# Reading a helical binder, one mutation at a time

The target is the DUF305 domain-containing protein from Geodermatophilaceae. The binder is a 67-residue minibinder. Read every structure and every effect on binding here as a forecast from computed models, not as a measurement.

Target sequence: MAASVALSACSGGADPSSARSSTSVPAEATFNTADVTFAQSMIPHHEQAVEMADLVADRSTNPDVLDLAGRIQAAQGPEIDVLNGWLDSWGANNSDDTSGMAHSGMSGMMTEDDMSSLETASGVDFDRMWLQLMLEHHTGAVGMAQTEIADGEDPAAIALAQDIQSSQGAEITEMEQLLQSLSTQ

Starting binder sequence: SIAALFAAILFLLPVLKHYAIQMREARRQGDEEGYREAERYFEIAREAHRIVVREYKRRKREERRRR

A model of the two together, with the target as the first chain:
């Protein structure tokens, strides 16, 4: 008994020996600022990727571009809901909305001019432009995922970041190959 | 439902890819009739995809407003 009390040495109005337990939130599987930044930044990033993928069906007949757009919609659309759910559970609002602080160059985001150019293109010109912009876009996502893997604490967020790094890394290689196949000097 | 619309979107993309492959193959073979037939089905799927995506996005916006 006395030894436990010495451990709790917090008898001075601090805490009973269970102070650590009584202040516990759901396990130290809690989140940190890196997890929040990852989710806040990745949501608009994913939203733009889905928007870009939505343009493909009306503008391309390239089966490889159509296939990649489908994979993006299938993966990134549901991930937006997951990321929002985490922010809600963490009590963190997405502060990356368009309050004038959006940065298209950070993380590979398209500008409004890029999006307008893409929307007015078709055929091979669309395919080349789309692949070029999506490659940059994916490169940004991989960078954000690497930061989350390195600095995050939430196991689910880290797992998603690892999935993003792996799958979008492979898609970057695929897009590089497709661009080479479309290219003549 | 929103889920049903999303599933339809995911179903239609492989259909578009399928007919795009048929168009590419017909062109490689010089098969003009095959190309036009595949193109017809591609355009039908494209229109269906456009309609489903529009409705899906509309319902997602409405879902976001309800709290």
């Amino acid at each position: 008994m006395a030894a436990s009390v010495a451990l709790s040495a917090c008898s001075g109005g601090a805490d009973p020996s269970s102070a650590r337990s009584s202040t516990s939130v759901p396990a130290e599987a809690t989140f940190n600022t890196a997890d929040v930044t990852f989710a806040q930044s990745m949501i608009p990033h994913h939203e733009q990727a889905v928007e870009m993928a939505d343009l493909v069906a009306d503008r391309s007949t390239n089966p490889d571009v159509l296939d990649l757009a489908g994979r993006i919609q299938a993966a990134q659309g549901p991930e937006i809901d997951v990321l929002n759910g985490w922010l809600d559970s963490w009590g963190a609002n997405n502060s990356d909305d368009t309050s004038g602080m959006a940065h298209s160059g950070m993380s590979g985001m398209m500008t409004e001019d890029d999006m307008s150019s893409l929307e007015t293109a078709s055929g091979v010109d669309f395919d080349r432009m789309w692949l070029q912009l999506m490659l940059e876009h994916h490169t940004g996502a991989v960078g954000m995922a690497q930061t989350e893997i390195a600095d995050g604490e939430d196991p689910a967020a880290i797992a998603l970041a690892q999935d993003i790094q792996s799958s979008q890394g492979a898609e970057i290689t695929e897009m590089e190959q497709l661009l080479q196949s479309l290219s003549t000097q | 439902s929103i889920a049903a619309l999303f599933a339809a979107i995911l179903f239609l993309l492989p259909v578009l890819k399928h007919y795009a492959i048929q168009m590419r193959e017909a062109r490689r073979q010089g098969d003009e009739e095959g190309y036009r037939e595949a193109e017809r089905y591609f355009e039908i799927a494209r229109e269906a995809h456009r309609i489903v995506v529009r409705e899906y996005k509309r319902r997602k916006r409405e879902e976001r407003r309800r709290r």

In the model, two binder helices lie against the target. Helix 1 brings a largely nonpolar stripe: F6 meets target P78, L10 meets target A74, L13 meets target G70 and Q73, and A20 and I21 meet target P63. Farther along, M23 touches target T61. Charged residues sit beside this stripe, with binder K17 paired to target D67 and binder R24 to target D64.

Helix 2 is more polar. Binder R46 hydrogen-bonds to the target backbone at A57 and S60, R50 pairs with target D58, and K57 pairs with target D54. F42 adds contacts to target T61 and L66, and H49 adds one to target A57.

For each mutant below, try to guess the outcome before reading the prediction. The starting design is the first working design.

## A to S at position 20

Binder A20 lies on helix 1 against target P63. What happens when this mutant makes it serine?

Prediction: The mutant is far inferior by the score, and the working design stays. A20 rests on target P63, whereas S20 has no reliably modelled placement. Serine is only slightly larger but more polar, which may suit a proline contact less well, though that hardly explains so large a drop.

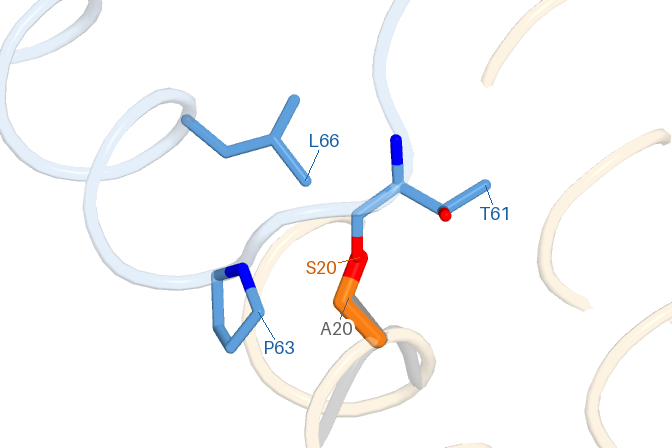
A to S at position 20, laid onto the earlier design's pose, with the old side chain gray, the new one orange and target T61, P63 and L66 blue. These views use one predicted model apiece and draw its polar contacts as dashes; a bond that most other predictions lack is treated as absent in the text.

## L to V at position 10, A to V at position 20, R to K at position 46

Two mutations fall on helix 1, at the contacts with target A74 and P63. The third changes helix 2's R46, which holds the target backbone. Does the trio help?

Prediction: This mutant is predicted to weaken binding greatly, so the working design is unchanged. The model no longer places any of the three residues with confidence, and the contacts of R46 with target A57, D58 and S60 can't be counted on. Valine is smaller than leucine but bigger than alanine, so both helix 1 contacts may fit less well. The set can't say which mutation does the harm.

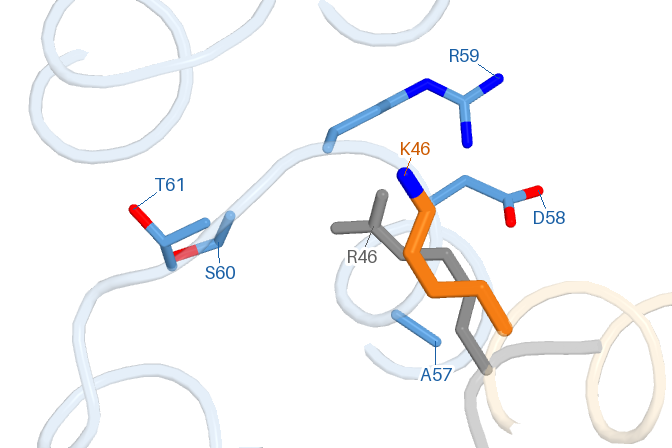
R to K at position 46, with target A57, D58, R59, S60 and T61 drawn.

## A to K at position 20, H to T at position 49, K to N at position 57

Position 20 faces target P63, while H49 and K57, both on helix 2, meet target A57 and D54. Can all three change at once?

Prediction: The combination is predicted to be strongly deleterious, and the working design stays. The salt bridge from K57 to target D54 is no longer there to rely on, and none of the new side chains finds a dependable position. Asparagine carries no charge to offer D54, a possible part of the loss, but the three effects can't be separated.

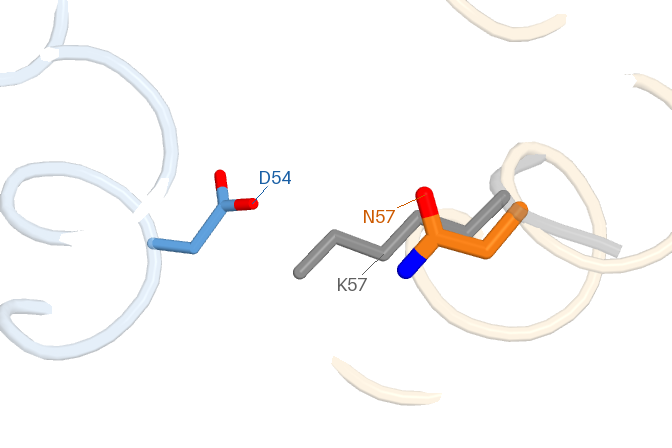
K to N at position 57, laid onto the earlier design's pose, with target D54 drawn.

## K to R at position 17

Binder K17, on helix 1, touches target P63 and pairs with D67. Does arginine serve as well?

Prediction: The mutant is superior by the score and becomes the working design. R17 keeps both the contact with P63 and the salt bridge with D67, while the binder shifts somewhat in the model. Arginine spreads its positive charge over a larger group, which may suit this acidic spot, but the listed contacts are the same and don't account for the gain.

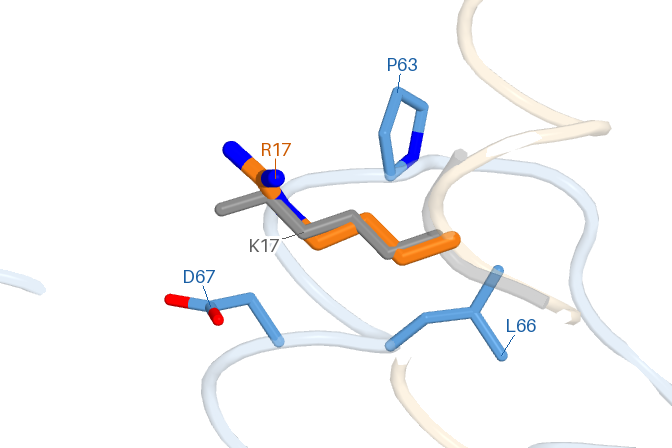
K to R at position 17, with target P63, L66 and D67 drawn.

## K to E at position 57

Binder K57, on helix 2, lies against target D54 and forms a salt bridge with it. What if its charge is reversed?

Prediction: Binding is predicted to be badly impaired, and the working design is kept. Where lysine paired with D54, glutamate brings a second negative charge close to it. Repulsion between like charges is the likely reason.

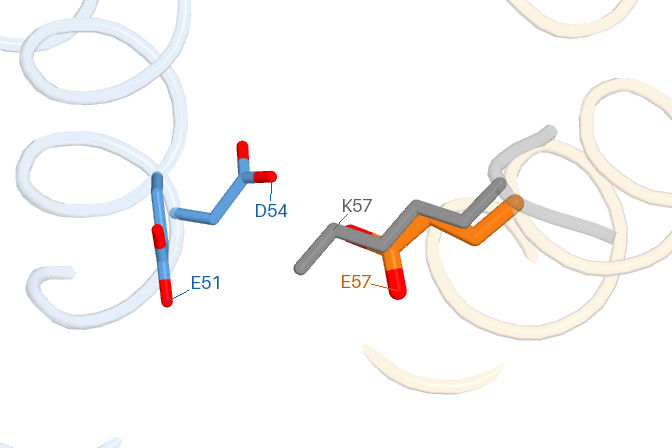
K to E at position 57, with target E51 and D54 drawn.

## I to R at position 21, R to Q at position 24, K to R at position 57

Positions 21 and 24 both touch target P63 from helix 1, and R24 also pairs with D64. Position 57 pairs with target D54 from helix 2. What does this rearrangement of charge do?

Prediction: The modelled interaction gets weaker, and the working design stays. R21 keeps touching P63 and takes up a salt bridge with D64, while Q24 gives up that same pairing and retains only P63. R57 still holds D54. The charge pairing seems to be moved rather than increased, so the contacts don't show why the score falls.

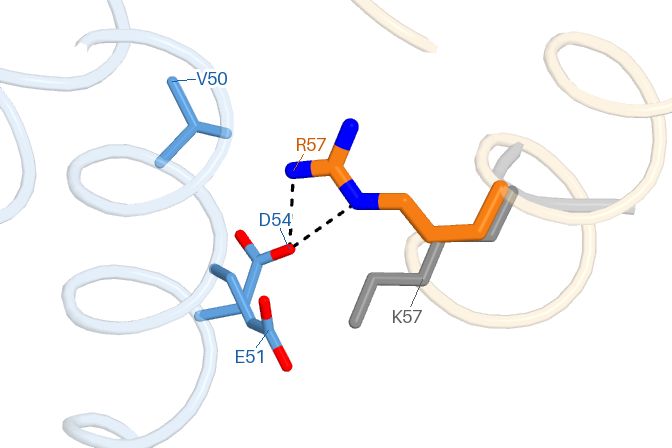
K to R at position 57, with target V50, E51 and D54 drawn.

## I to R at position 21

What does the helix 1 mutation at position 21 do by itself, with R24 left in place?

Prediction: It is far inferior by the score, so the working design doesn't change. I21 sits against target P63; R21 is given no trustworthy position. With no pose to read, the contacts leave the size of the loss unexplained.

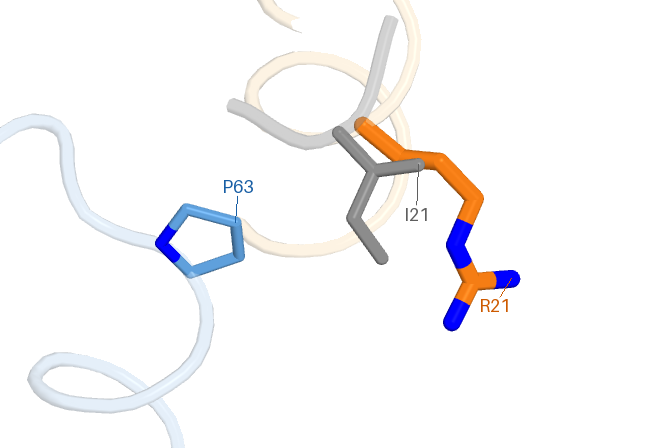
I to R at position 21, laid onto the earlier design's pose, with target P63 drawn.

## R to E at position 27, V to R at position 53, K to R at position 57

R27, on helix 1, has no steady target contact. On helix 2, V53 only grazes target D54, and K57 pairs with it. Do these three mutations work together?

Prediction: This mutant is predicted to improve binding, and it replaces the working design. R53 now lies against D54 and forms a salt bridge with target D58, while R57 keeps the bridge to D54. E27 still has no steady contact. Added positive charge beside two acidic target residues probably contributes, though the trio was tried only as a set.

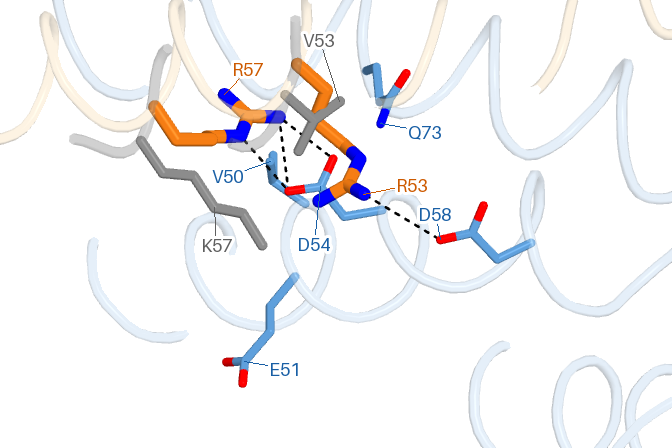
K to R at position 57 and V to R at position 53, with target V50, E51, D54, D58 and Q73 drawn.

## R to F at position 24

Binder R24, on helix 1, touches target P63 and pairs with D64. Could an aromatic ring do its job?

Prediction: The mutation is predicted to be severely deleterious, and the working design remains. The contacts with P63 and D64 give way to a side chain the model can't place with assurance. A bulky, nonpolar ring may be poorly suited to a spot beside an acidic residue.

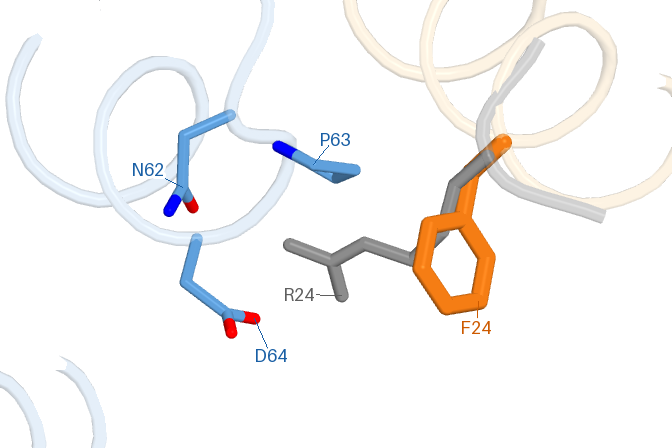
R to F at position 24, with target N62, P63 and D64 drawn.

## I to R at position 21, on the newer background

The working design now carries R17, E27, R53 and R57. Does arginine at position 21, against target P63, fare differently here?

Prediction: It is still inferior by the score, though no longer by a wide margin, and the working design stays. This time R21 is placed, touching target P63 as I21 did. Binder R24 gains a hydrogen bond to target N62, but binder R67 loses its salt bridge with target D88. That lost charge pair may outweigh the gain.

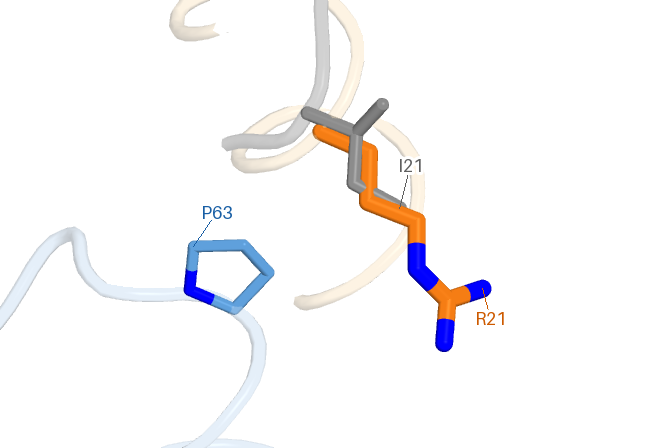
I to R at position 21, with target P63 drawn.

## P to E at position 14, H to G at position 18, I to R at position 21

P14 and H18, both on helix 1, have no steady target contact. What if they change along with position 21?

Prediction: The trio is superior by the score and becomes the working design. R21 keeps target P63, and binder R24 again gains target N62. Against that, L13 loses its contact with target G70, R67 loses D88, and E14 sits near target D67 with the same negative charge. These contacts don't explain the improvement. Arginine at 21 alone was inferior on this background, so its companions seem to matter, but their shares are unknown.

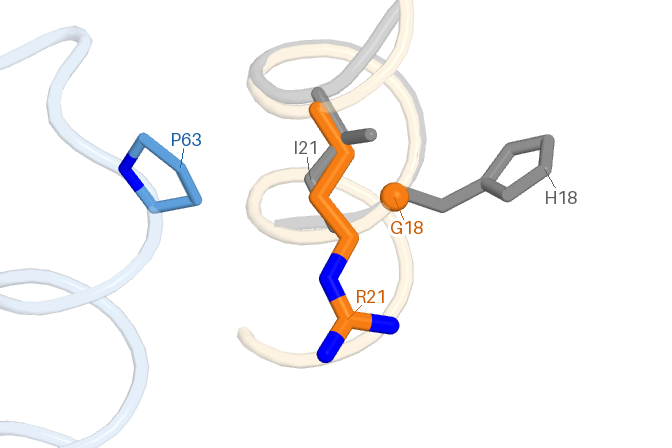
I to R at position 21 and H to G at position 18, with target P63 drawn.

## R to F at position 17

Binder R17, on helix 1, touches target P63 and D67 and pairs with the latter. Can phenylalanine take over?

Prediction: The mutant is predicted to weaken binding severely, and the working design is kept. The salt bridge with D67 goes, and F17 has no position the model supports firmly. An uncharged ring can't answer D67's negative charge, the likely problem.

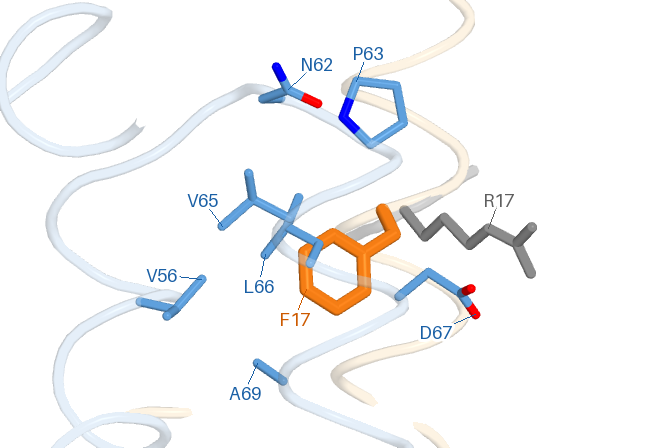
R to F at position 17, laid onto the earlier design's pose, with target V56, N62, P63, V65, L66, D67 and A69 drawn.

## L to F at position 10, E to S at position 14, R to K at position 50

On helix 1, L10 meets target Q73 and A74, and E14 lies near D67. On helix 2, R50 pairs with target D58. Does changing all three pay?

Prediction: The mutant is predicted to impair binding, so the working design holds. S14 removes the like charge near D67, but F10 keeps only A74, and K50 merely grazes D58. Elsewhere, binder L16 loses target L66 and binder R57 loses its hydrogen bond to Q73. The lost contacts probably outweigh the charge relief, with no single mutation to blame.

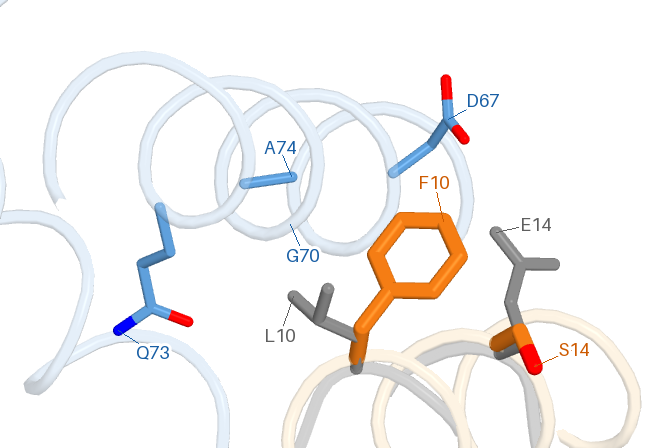
L to F at position 10 and E to S at position 14, with target D67, G70, Q73 and A74 drawn.

## L to I at position 10

What if L10, on helix 1, gives way to its close relative isoleucine?

Prediction: The change is predicted to be neutral, and the working design is retained. I10 touches the same target residues, Q73 and A74, although binder R57 loses its hydrogen bond to Q73. Leucine and isoleucine are both nonpolar and alike in size, which fits the result.

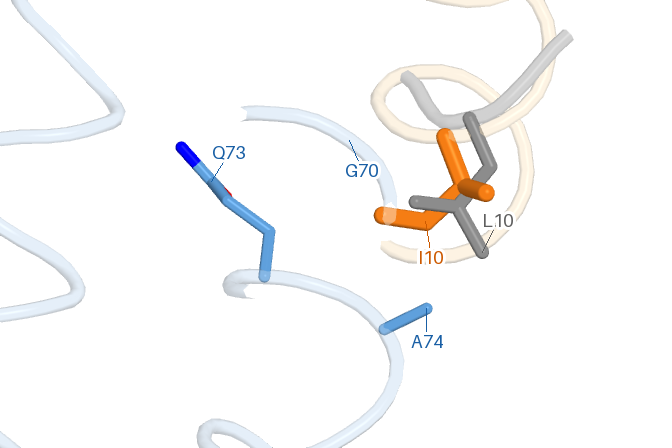
L to I at position 10, with target G70, Q73 and A74 drawn.

## A to E at position 20, R to D at position 50, R to K at position 57

Binder A20 touches target P63 from helix 1. On helix 2, R50 pairs with target D58, and R57 holds D54 and Q73. How does this mutant fare?

Prediction: It is far inferior by the score, and the working design stays. None of the three new residues has a credible modelled position. Two mutations add negative charge to the binder, one of them where R50 had answered an acidic residue, so repulsion is a plausible cause. The set doesn't isolate it.

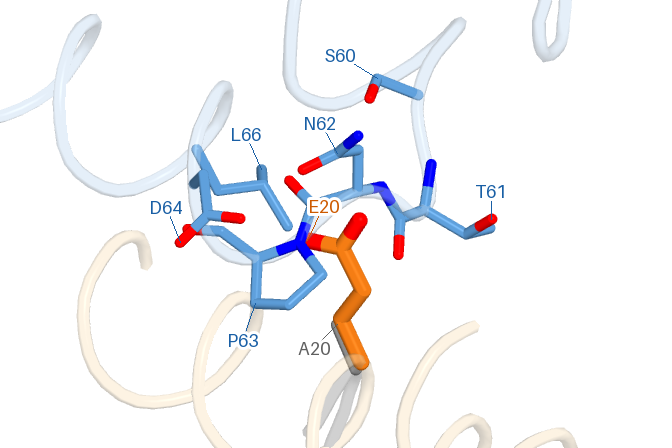
A to E at position 20, laid onto the earlier design's pose, with target S60, T61, N62, P63, D64 and L66 drawn.

## L to S at position 13, R to Y at position 46, R to W at position 50

Binder L13, on helix 1, lightly touches target A57, L66, G70 and Q73. On helix 2, R46 holds the target backbone at A57 and S60, and R50 pairs with D58. Can these be replaced together?

Prediction: The modelled interaction gets much weaker, and the working design is unchanged. None of the three replacements has a position the model trusts. Neither aromatic residue carries arginine's positive charge, which may matter near D58, but the mutations were not tried apart.

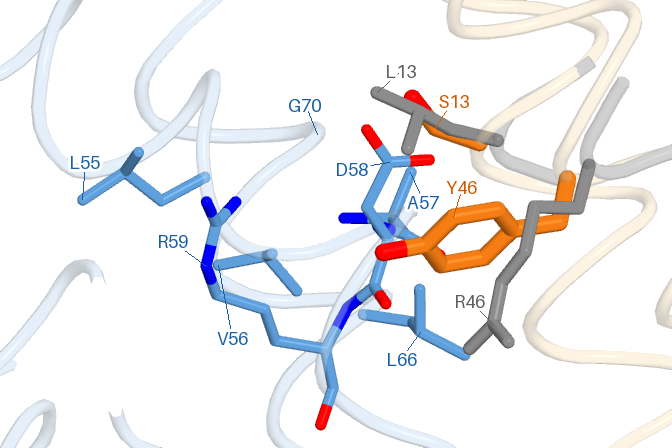
R to Y at position 46 and L to S at position 13, laid onto the earlier design's pose, with target L55, V56, A57, D58, R59, L66 and G70 drawn.

## R to E at position 24

Binder R24 touches target P63, pairs with D64 and hydrogen-bonds to N62. What follows from reversing its charge?

Prediction: The score barely moves; the mutation is predicted to be neutral, and the working design stays. E24 keeps only P63, losing both D64 and N62. The contacts would suggest a loss, so they don't explain this result.

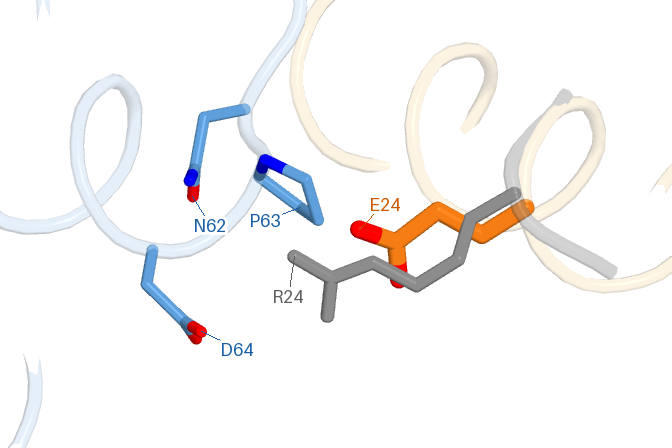
R to E at position 24, with target N62, P63 and D64 drawn.

## The final design

The best design is the one carrying E14, R17, G18, R21, E27, R53 and R57. It is far superior to the start by the score, and its interface is modelled with confidence.

Final binder sequence: SIAALFAAILFLLEVLRGYARQMREAERQGDEEGYREAERYFEIAREAHRIVRREYRRRKREERRRR

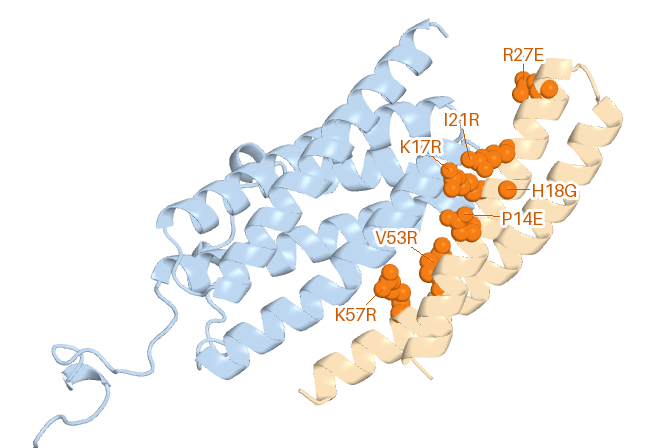
The whole final complex, with the target pale blue, the binder pale orange and the side chains that differ from the start shown as orange spheres.

## What this target wants from a binder

The predictions favor a nonpolar stripe on helix 1 flanked by positive charge. Position 10 accepts leucine or isoleucine against target Q73 and A74. Position 20 favors alanine against target P63: serine alone fares far worse, and valine, lysine and glutamate all appear in failing sets. Position 17 wants a positive charge for target D67, with arginine ahead of lysine and phenylalanine far behind.

On helix 2, position 57 wants a positive charge facing target D54, since glutamate alone is predicted to do great harm. Arginine at 53 and 57 belongs to a favorable set, reaching D58 and D54. Keeping arginine at 46 and 50 is the safer choice, but every change there came with others, so the evidence is indirect.

Two positions call for caution. At 21, arginine is unfavorable alone yet belongs to the best design alongside E14 and G18. At 24, glutamate is tolerated but phenylalanine is not, so the salt bridge with target D64 looks dispensable. Above all, the predictions favor avoiding negative charge facing D54 and an aromatic ring at 17 or 24, and judging a mutation in its background, not by its contacts alone.